Side-chain changes in a nanobody designed against UPF0250 protein Q7C_1169

The target was UPF0250 protein Q7C_1169, with the sequence: MTTPEQPDTLLEFPCQYPVKVMGESHADFSDLVVKIIRRHADDVSDNAVRTRQSSGGKYSSVTVTITATSKAQLDAIYQDLTAEPRVKYAL

The starting nanobody, numbered sequentially along its chain, was: QVQLQESGGGLVQAGGSLRLSCAASGYTSAIELTGWYRQAPGKEREFVAAIFSSGGTFYADSVKGRFTISRDNAKNTVYLQMNSLKPEDTAVYYCAADVRIGYALTEYWGQGTQVTVSS

The predicted pose of the binder on its target:
Amino acid sequence: MTTPEQPDTLLEFPCQYPVKVMGESHADFSDLVVKIIRRHADDVSDNAVRTRQSSGGKYSSVTVTITATSKAQLDAIYQDLTAEPRVKYAL
Amino acid sequence: QVQLQESGGGLVQAGGSLRLSCAASGYTSAIELTGWYRQAPGKEREFVAAIFSSGGTFYADSVKGRFTISRDNAKNTVYLQMNSLKPEDTAVYYCAADVRIGYALTEYWGQGTQVTVSS
Repeated sequence: MTTPEQPDTLLEFPCQYPVKVMGESHADFSDLVVKIIRRHADDVSDNAVRTRQSSGGKYSSVTVTITATSKAQLDAIYQDLTAEPRVKYAL
Repeated sequence: QVQLQESGGGLVQAGGSLRLSCAASGYTSAIELTGWYRQAPGKEREFVAAIFSSGGTFYADSVKGRFTISRDNAKNTVYLQMNSLKPEDTAVYYCAADVRIGYALTEYWGQGTQVTVSS
């Protein structure tokens, strides 16, 4: 059972929110992730992106830190990321 | 804070089995994903398997069908059952957890456990 966030630590928007995405390690994977996230977050600079290969060159982990403006925005980002076939997971 | 402790490593013959355990303590309710990674001498650390707190699992192609990741929520422990072991599975195996507190996402790592598969 997952517990909800503590009531006295409510997320306040806007905030810096790291989105971590694992997927296939092709040259364009970070570009794909950023493209998806940019559908919903206007201000994603190249400096907000961190890429790490995690599995002998087959998988990459991309972390994109965004300025999150609402829960609805985050939900839309995760829906689009998890719908992408090349994404294994997002968190 | 989350602390991770691996156990269950050792020496095993090719074709054999081992079960690794990753016991979590601390603020474990905030763990979103727990994974296993491995690093052979002279190679980069590579992804092996992961399990979401919700139960979804993912495997590297090289271990699919041979390794199974599972979780016991009551014990805050994630297991890696490794069957049909091959010498190429020889590595230090690390447990890692992705923990979200508020919206900060932090990785915590265990110290590693050695798995050696003899031919």

All structures and binding outcomes described here were computed, and none was measured.

Trial 1. Phe58Val, in CDR2 of the binder, was predicted to benefit binding relative to the starting design. Phe58 had rested against target Lys88 and Tyr89, whereas valine touched Lys88 and Thr2. The pose shifted, and three binder framework residues gained contacts: Tyr37 hydrogen-bonded to target Tyr89, Phe47 packed against that same tyrosine, and Asp61 formed a salt bridge with target Lys88. The smaller hydrophobic side chain may have let the framework settle against this target strand. The variant became the parent, the best design so far and the basis for comparison.

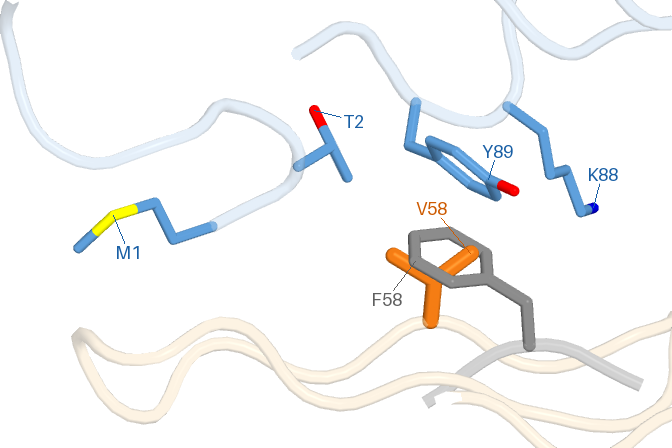
Phe58Val with target Thr2, Lys88 and Tyr89, showing the old side chain in gray, the new one in orange and target residues in blue. Here and below, any dashes link polar atoms that lie close in one sampled model; the text follows the consensus of the predictions, so the two can differ.

Trial 2. The binder with Phe52Leu, in CDR2, was expected to bind about as avidly as the parent. The ring had contacted target Thr2, Thr3, Pro4 and Tyr89, while leucine only grazed Tyr89 and Leu91. Binder Phe47 exchanged target Tyr89 for Met22, and binder Glu44 and Leu105 lost contact with target Ser54 and Pro18, respectively. The ring's wider packing was apparently dispensable, but leucine offered no advantage and Phe52 was kept.

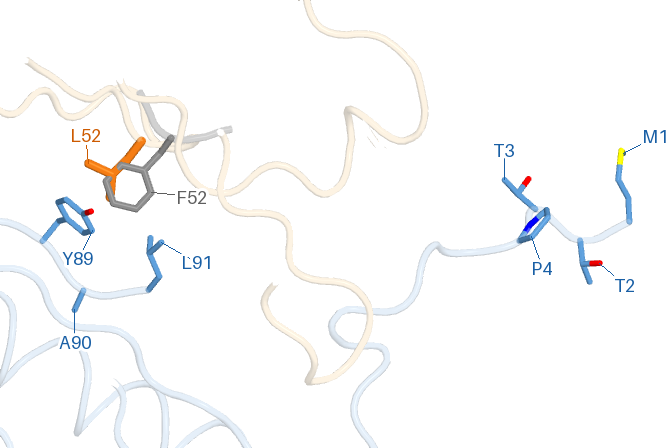
Phe52Leu with target Thr2, Thr3, Pro4, Tyr89 and Leu91.

Trial 3. Versus the parent, the CDR1 variant Glu32Met was predicted to bind far worse. Glu32 had made only glancing contact with target Pro4 and Leu91, yet with a neutral, hydrophobic methionine the binder could not be placed reliably on the target. Such light contacts did not explain a loss of this size.

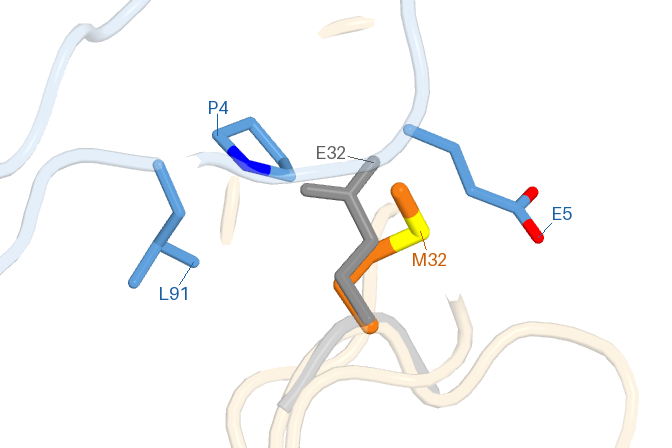
Glu32Met, laid onto the parent's pose, with target Pro4, Glu5 and Leu91.

Trial 4. Leu105Ile, in CDR3, greatly weakened the modelled interaction with the target. Leucine had nestled among target Pro18, Lys20 and Leu91, and the variant gave no dependable complex. Isoleucine has the same size and similar hydrophobicity but branches nearer the backbone, which suggested that shape mattered on this strand surface.

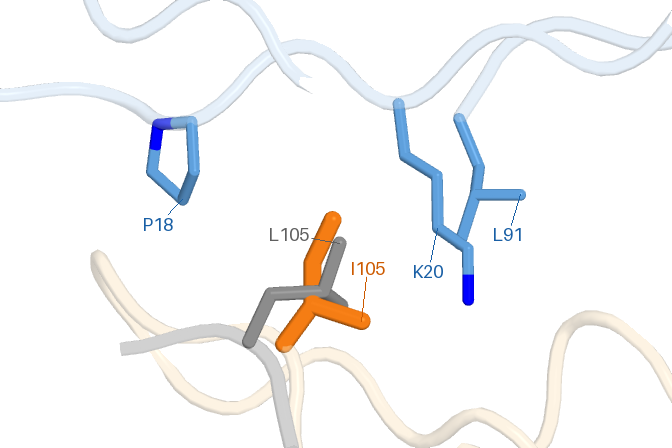
Leu105Ile with target Pro18, Lys20 and Leu91.

Trial 5. For predicted binding, Glu107Gln in CDR3 was harmful. Glutamate had formed salt bridges with target Lys20 and Arg52. The variant adopted a different pose, with glutamine against target Asp8 and Thr9. Because the amide keeps nearly the same shape without the negative charge, pairing with the two basic residues probably helped to orient the binder.

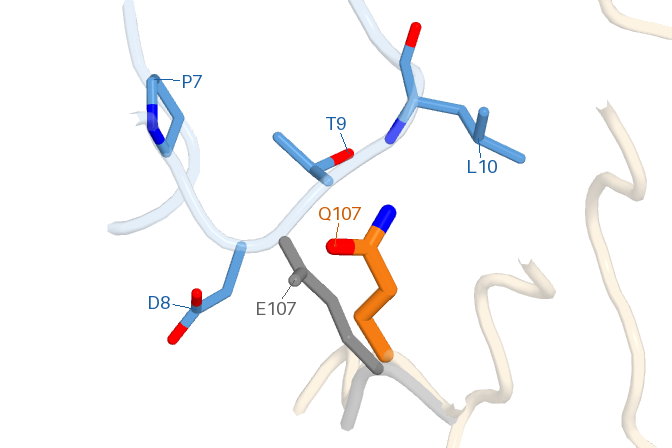
Glu107Gln, with the parent laid onto the new pose, beside target Asp8 and Thr9.

Trial 6. With Thr57Asn in CDR2, the binder was expected to hold the target about as tightly as the parent did. Threonine had merely brushed target Met1, and asparagine found no lasting partner. Exchanging one small polar residue for another at the margin of the interface seemed to matter little, and the change was not carried forward.

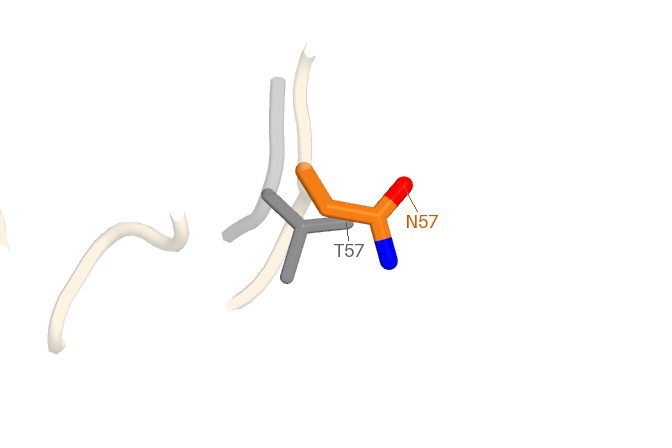
Thr57Asn, with no target residue near enough to be drawn.

Trial 7. Compared with the parent, the CDR3 variant Arg100Trp had far poorer computed binding. Arginine had lain against target Tyr17 and hydrogen-bonded to the backbone of target Pro18 and Leu91. No trustworthy pose emerged with tryptophan. Its rigid indole offers packing surface but only one hydrogen-bond donor, and probably could not bridge both backbone sites as arginine's guanidinium group can.

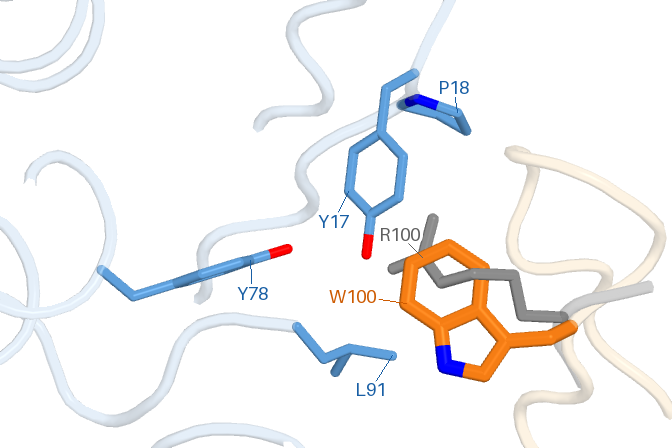
Arg100Trp, laid onto the parent's pose, with target Tyr17, Pro18, Tyr78 and Leu91.

Trial 8. The effect of Glu107Ala was to weaken the predicted interaction. The salt bridges to target Lys20 and Arg52 were lost, and the binder again took a different pose, with alanine touching target Asp8. Neither a similarly sized amide nor a small methyl group had substituted for glutamate, supporting the inference that its charge was the useful feature.

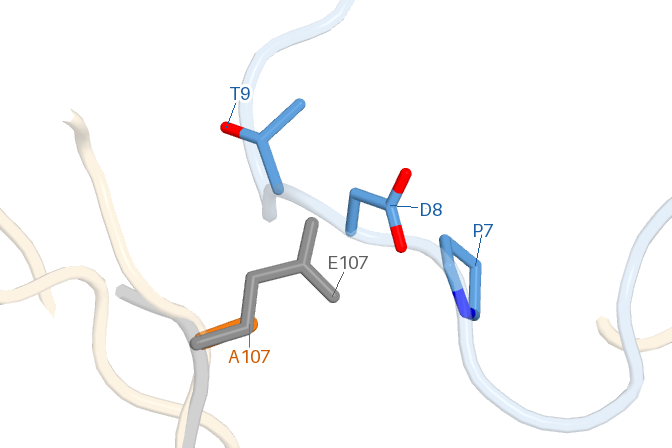
Glu107Ala, with the parent laid onto the new pose, beside target Pro7, Asp8 and Thr9.

Trial 9. Val58Ser, in CDR2, was very harmful to modelled binding. Valine had sat against target Thr2 and Lys88, whereas the small, polar serine left the binder's placement uncertain. Taken with trial 1, this suggested that reducing bulk helped only up to a point, and that the position needed some nonpolar surface, perhaps to meet the aliphatic part of the lysine.

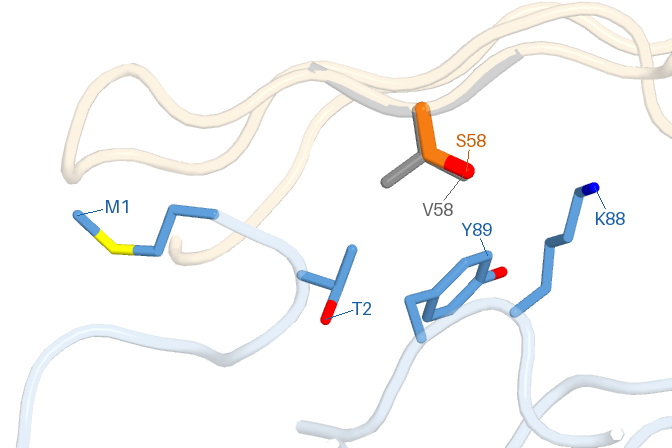
Val58Ser, laid onto the parent's pose, with target Thr2, Lys88 and Tyr89.

Trial 10. The binder carrying Glu32Phe was expected to bind much less avidly than the parent. An aromatic ring might in principle have enlarged the slight contacts of Glu32 with nonpolar target Pro4 and Leu91, but no reliable complex was obtained. As with methionine, nonpolar neighbors were a poor guide to what this CDR1 position tolerated.

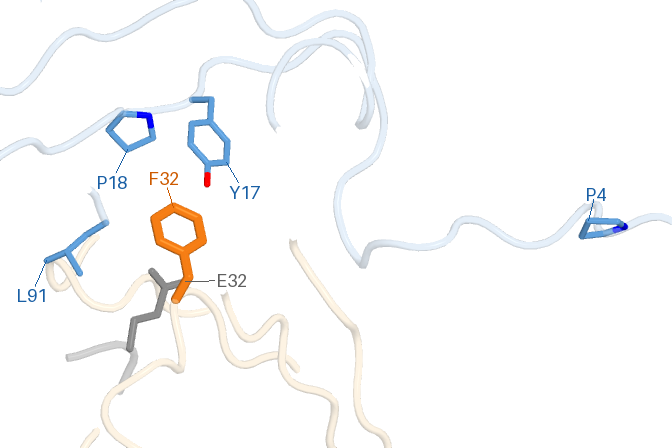
Glu32Phe with target Pro4, Tyr17, Pro18 and Leu91.

Trial 11. Against the parent, the Glu32Tyr variant was computed to bind far worse. The arrangement in which glutamate skimmed target Pro4 and Leu91 gave way to an uncertain one. Adding a hydroxyl to the ring restored some hydrogen-bonding capacity, but apparently did not make up for the lost carboxylate or the extra bulk.

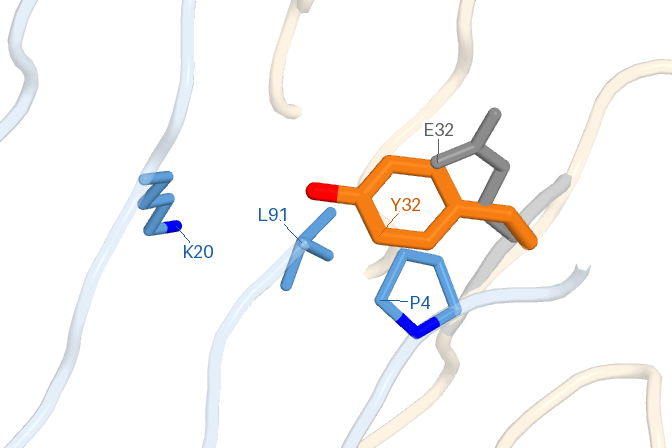
Glu32Tyr, laid onto the parent's pose, with target Pro4, Lys20 and Leu91.

Trial 12. Tyr103Pro, in CDR3, strengthened the predicted interaction with the target. In the parent, tyrosine had contacted target Leu11 and Cys15 and hydrogen-bonded to the backbone of target Glu12. Proline gave up that bond, kept both packing contacts and added one with target Tyr17. Its compact ring may have suited this largely nonpolar patch, and its restricted backbone may also have steadied the loop. This variant, carrying Phe58Val/Tyr103Pro, became the parent.

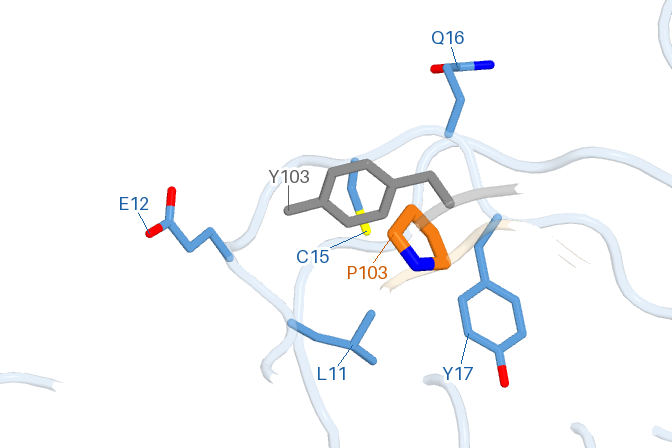
Tyr103Pro with target Leu11, Glu12, Cys15 and Tyr17.

Trial 13. For computed binding, Arg100Leu was severely detrimental. In the new parent, arginine both packed against and hydrogen-bonded to target Tyr17, while keeping its bonds to the backbone of target Pro18 and Leu91. The leucine variant could not be positioned with confidence. Its side chain is shorter and makes no hydrogen bonds, so hydrophobic contact alone appeared insufficient here.

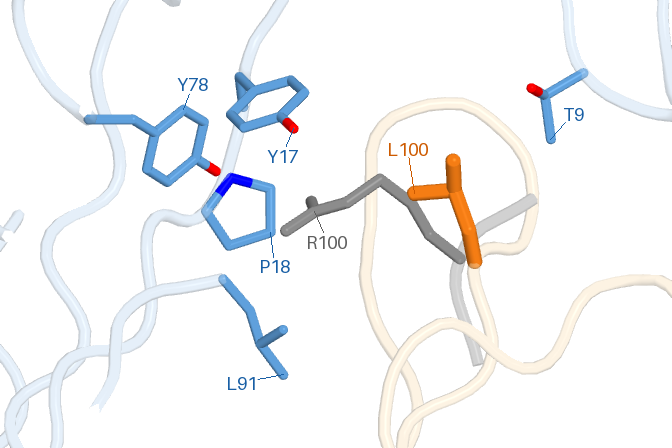
Arg100Leu, laid onto the parent's pose, with target Tyr17, Pro18, Tyr78 and Leu91.

Trial 14. With Ile101Arg in CDR3, the binder was expected to bind far less tightly than the parent. Isoleucine had no persistent contact with the target, yet the variant lacked a credible pose, so the contacts did not account for the result. A second positive charge beside binder Arg100, or the loss of a branched hydrophobic residue, might have disturbed the loop.

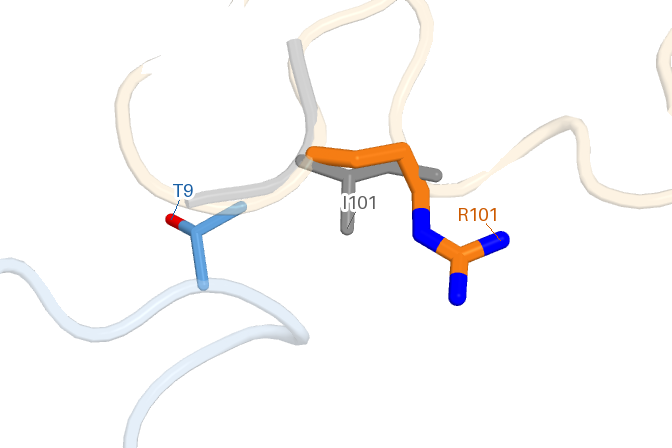
Ile101Arg, laid onto the parent's pose, with target Thr9.

Trial 15. Relative to the parent, the Glu32Gln variant was predicted to bind much worse. Glu32 had only a marginal contact with target Leu91, but even its closest neutral analogue yielded no well-defined complex. All four replacements at this position had removed the negative charge, which pointed to a role for the carboxylate, possibly in organizing the binder's own loops. The target contacts did not reveal that role.

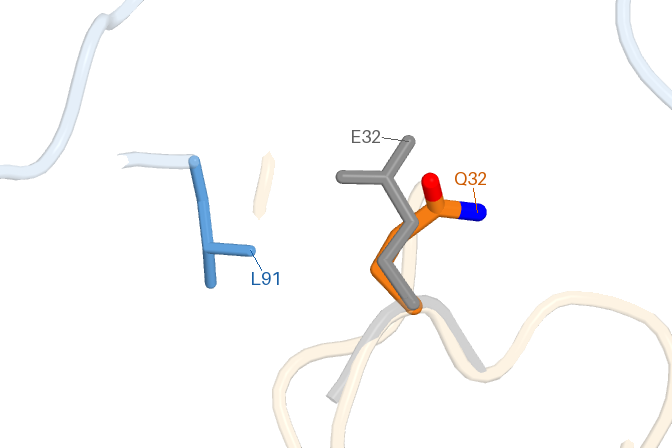
Glu32Gln, laid onto the parent's pose, with target Leu91.

Trial 16. Tyr27Arg, in CDR1, left the modelled interaction essentially unchanged. Neither tyrosine nor arginine engaged the target consistently, which probably explained why a switch from an aromatic to a positively charged side chain was tolerated. The parent was retained.

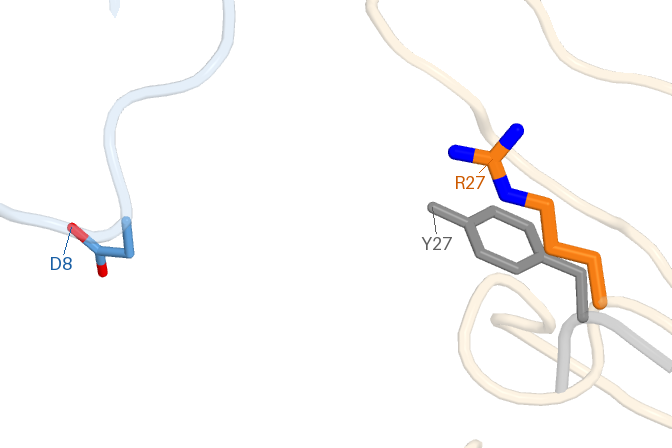
Tyr27Arg with target Asp8.

Trial 17. For predicted binding, Ser29Asn in CDR1 was of little consequence. Serine had no stable partner on the target, and the somewhat longer asparagine gained none despite its additional hydrogen-bonding capacity. The position appeared to lie outside the working interface, and serine was kept.

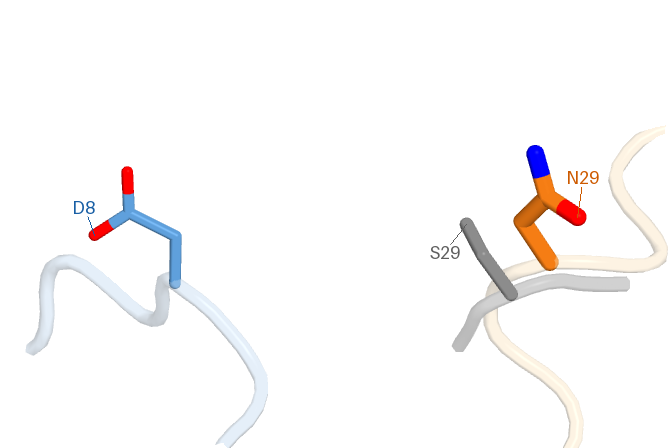
Ser29Asn with target Asp8.

Trial 18. The binder with Arg100Tyr was expected to bind far less avidly than the parent. No convincing pose replaced the one in which arginine linked target Tyr17 with the backbone of target Pro18 and Leu91. Two aromatic residues and one aliphatic residue had now fared alike, suggesting that the site depended on arginine's combination of reach, positive charge and multiple hydrogen-bond donors.

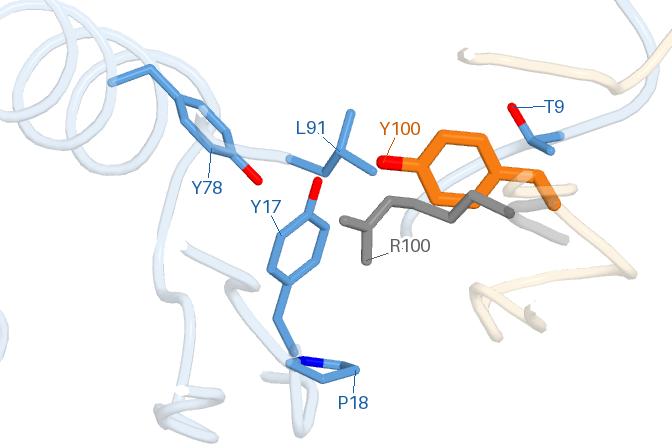
Arg100Tyr, laid onto the parent's pose, with target Tyr17, Pro18, Tyr78 and Leu91.

Trial 19. Versus the parent, the Pro103Asn variant was computed to bind worse. Asparagine touched target Gln16 and hydrogen-bonded to its backbone, but lost proline's packing against target Leu11, Cys15 and Tyr17. Tyrosine and asparagine had each made a backbone hydrogen bond and each ranked below proline, so covering this patch, or constraining the loop, seemed worth more than one polar contact.

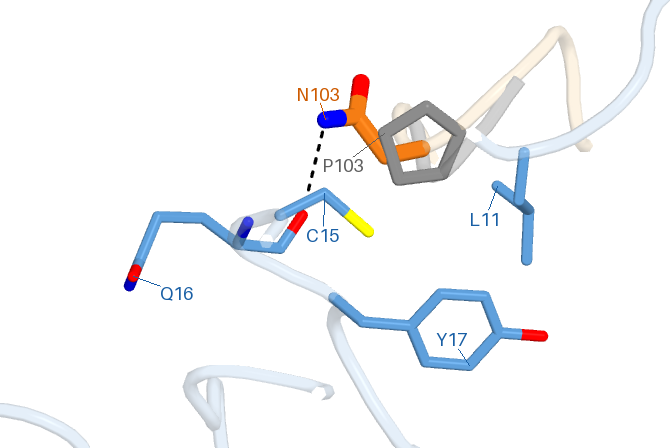
Pro103Asn with target Leu11, Cys15, Gln16 and Tyr17.

The best design of the series was Phe58Val/Tyr103Pro. Its predicted binding was far better than that of the starting design, although confidence in its modelled interface was only moderate.

Its sequence was: QVQLQESGGGLVQAGGSLRLSCAASGYTSAIELTGWYRQAPGKEREFVAAIFSSGGTVYADSVKGRFTISRDNAKNTVYLQMNSLKPEDTAVYYCAADVRIGPALTEYWGQGTQVTVSS

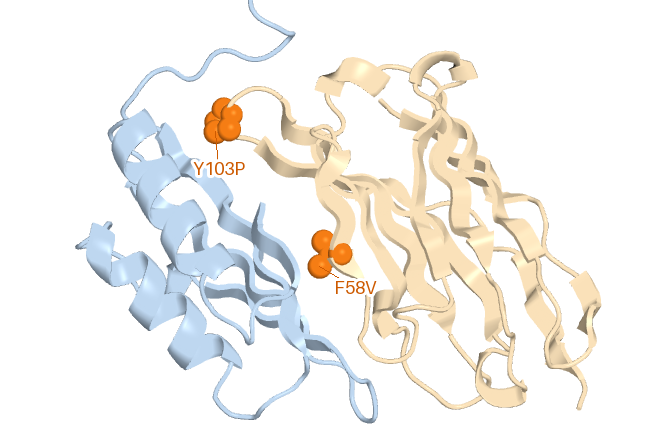
The whole final complex, with the target in pale blue, the binder in pale orange and the changed side chains, Val58 and Pro103, as orange spheres.

Overall, the predictions favored a binder that met the target's strands with both polar anchors and closely fitted nonpolar groups. In CDR3, they favored arginine at 100 for target Tyr17 and the backbone of Pro18 and Leu91, and a negative charge at 107 for target Lys20 and Arg52. They preferred proline at 103 against target Leu11, Cys15 and Tyr17, and leucine over isoleucine at 105 beside target Lys20. Binder Asp98 also paired with that lysine but was never varied.

Around target Lys88 and Tyr89, the predictions favored a compact hydrophobic residue, valine, at binder position 58, and accepted either phenylalanine or leucine at 52. Binder Leu33, Tyr37, Phe47 and Asp61 also contacted this region, though their individual importance was untested. The changes at binder positions 27, 29 and 57 made little difference. Those to avoid were hydrophobic or aromatic replacements of Arg100, neutral residues at 107, serine or a bulky ring at 58, and trading the packing at 103 for a hydrogen bond. The predictions also strongly favored keeping binder Glu32 and avoiding arginine at 101, even though neither position had much direct contact with the target.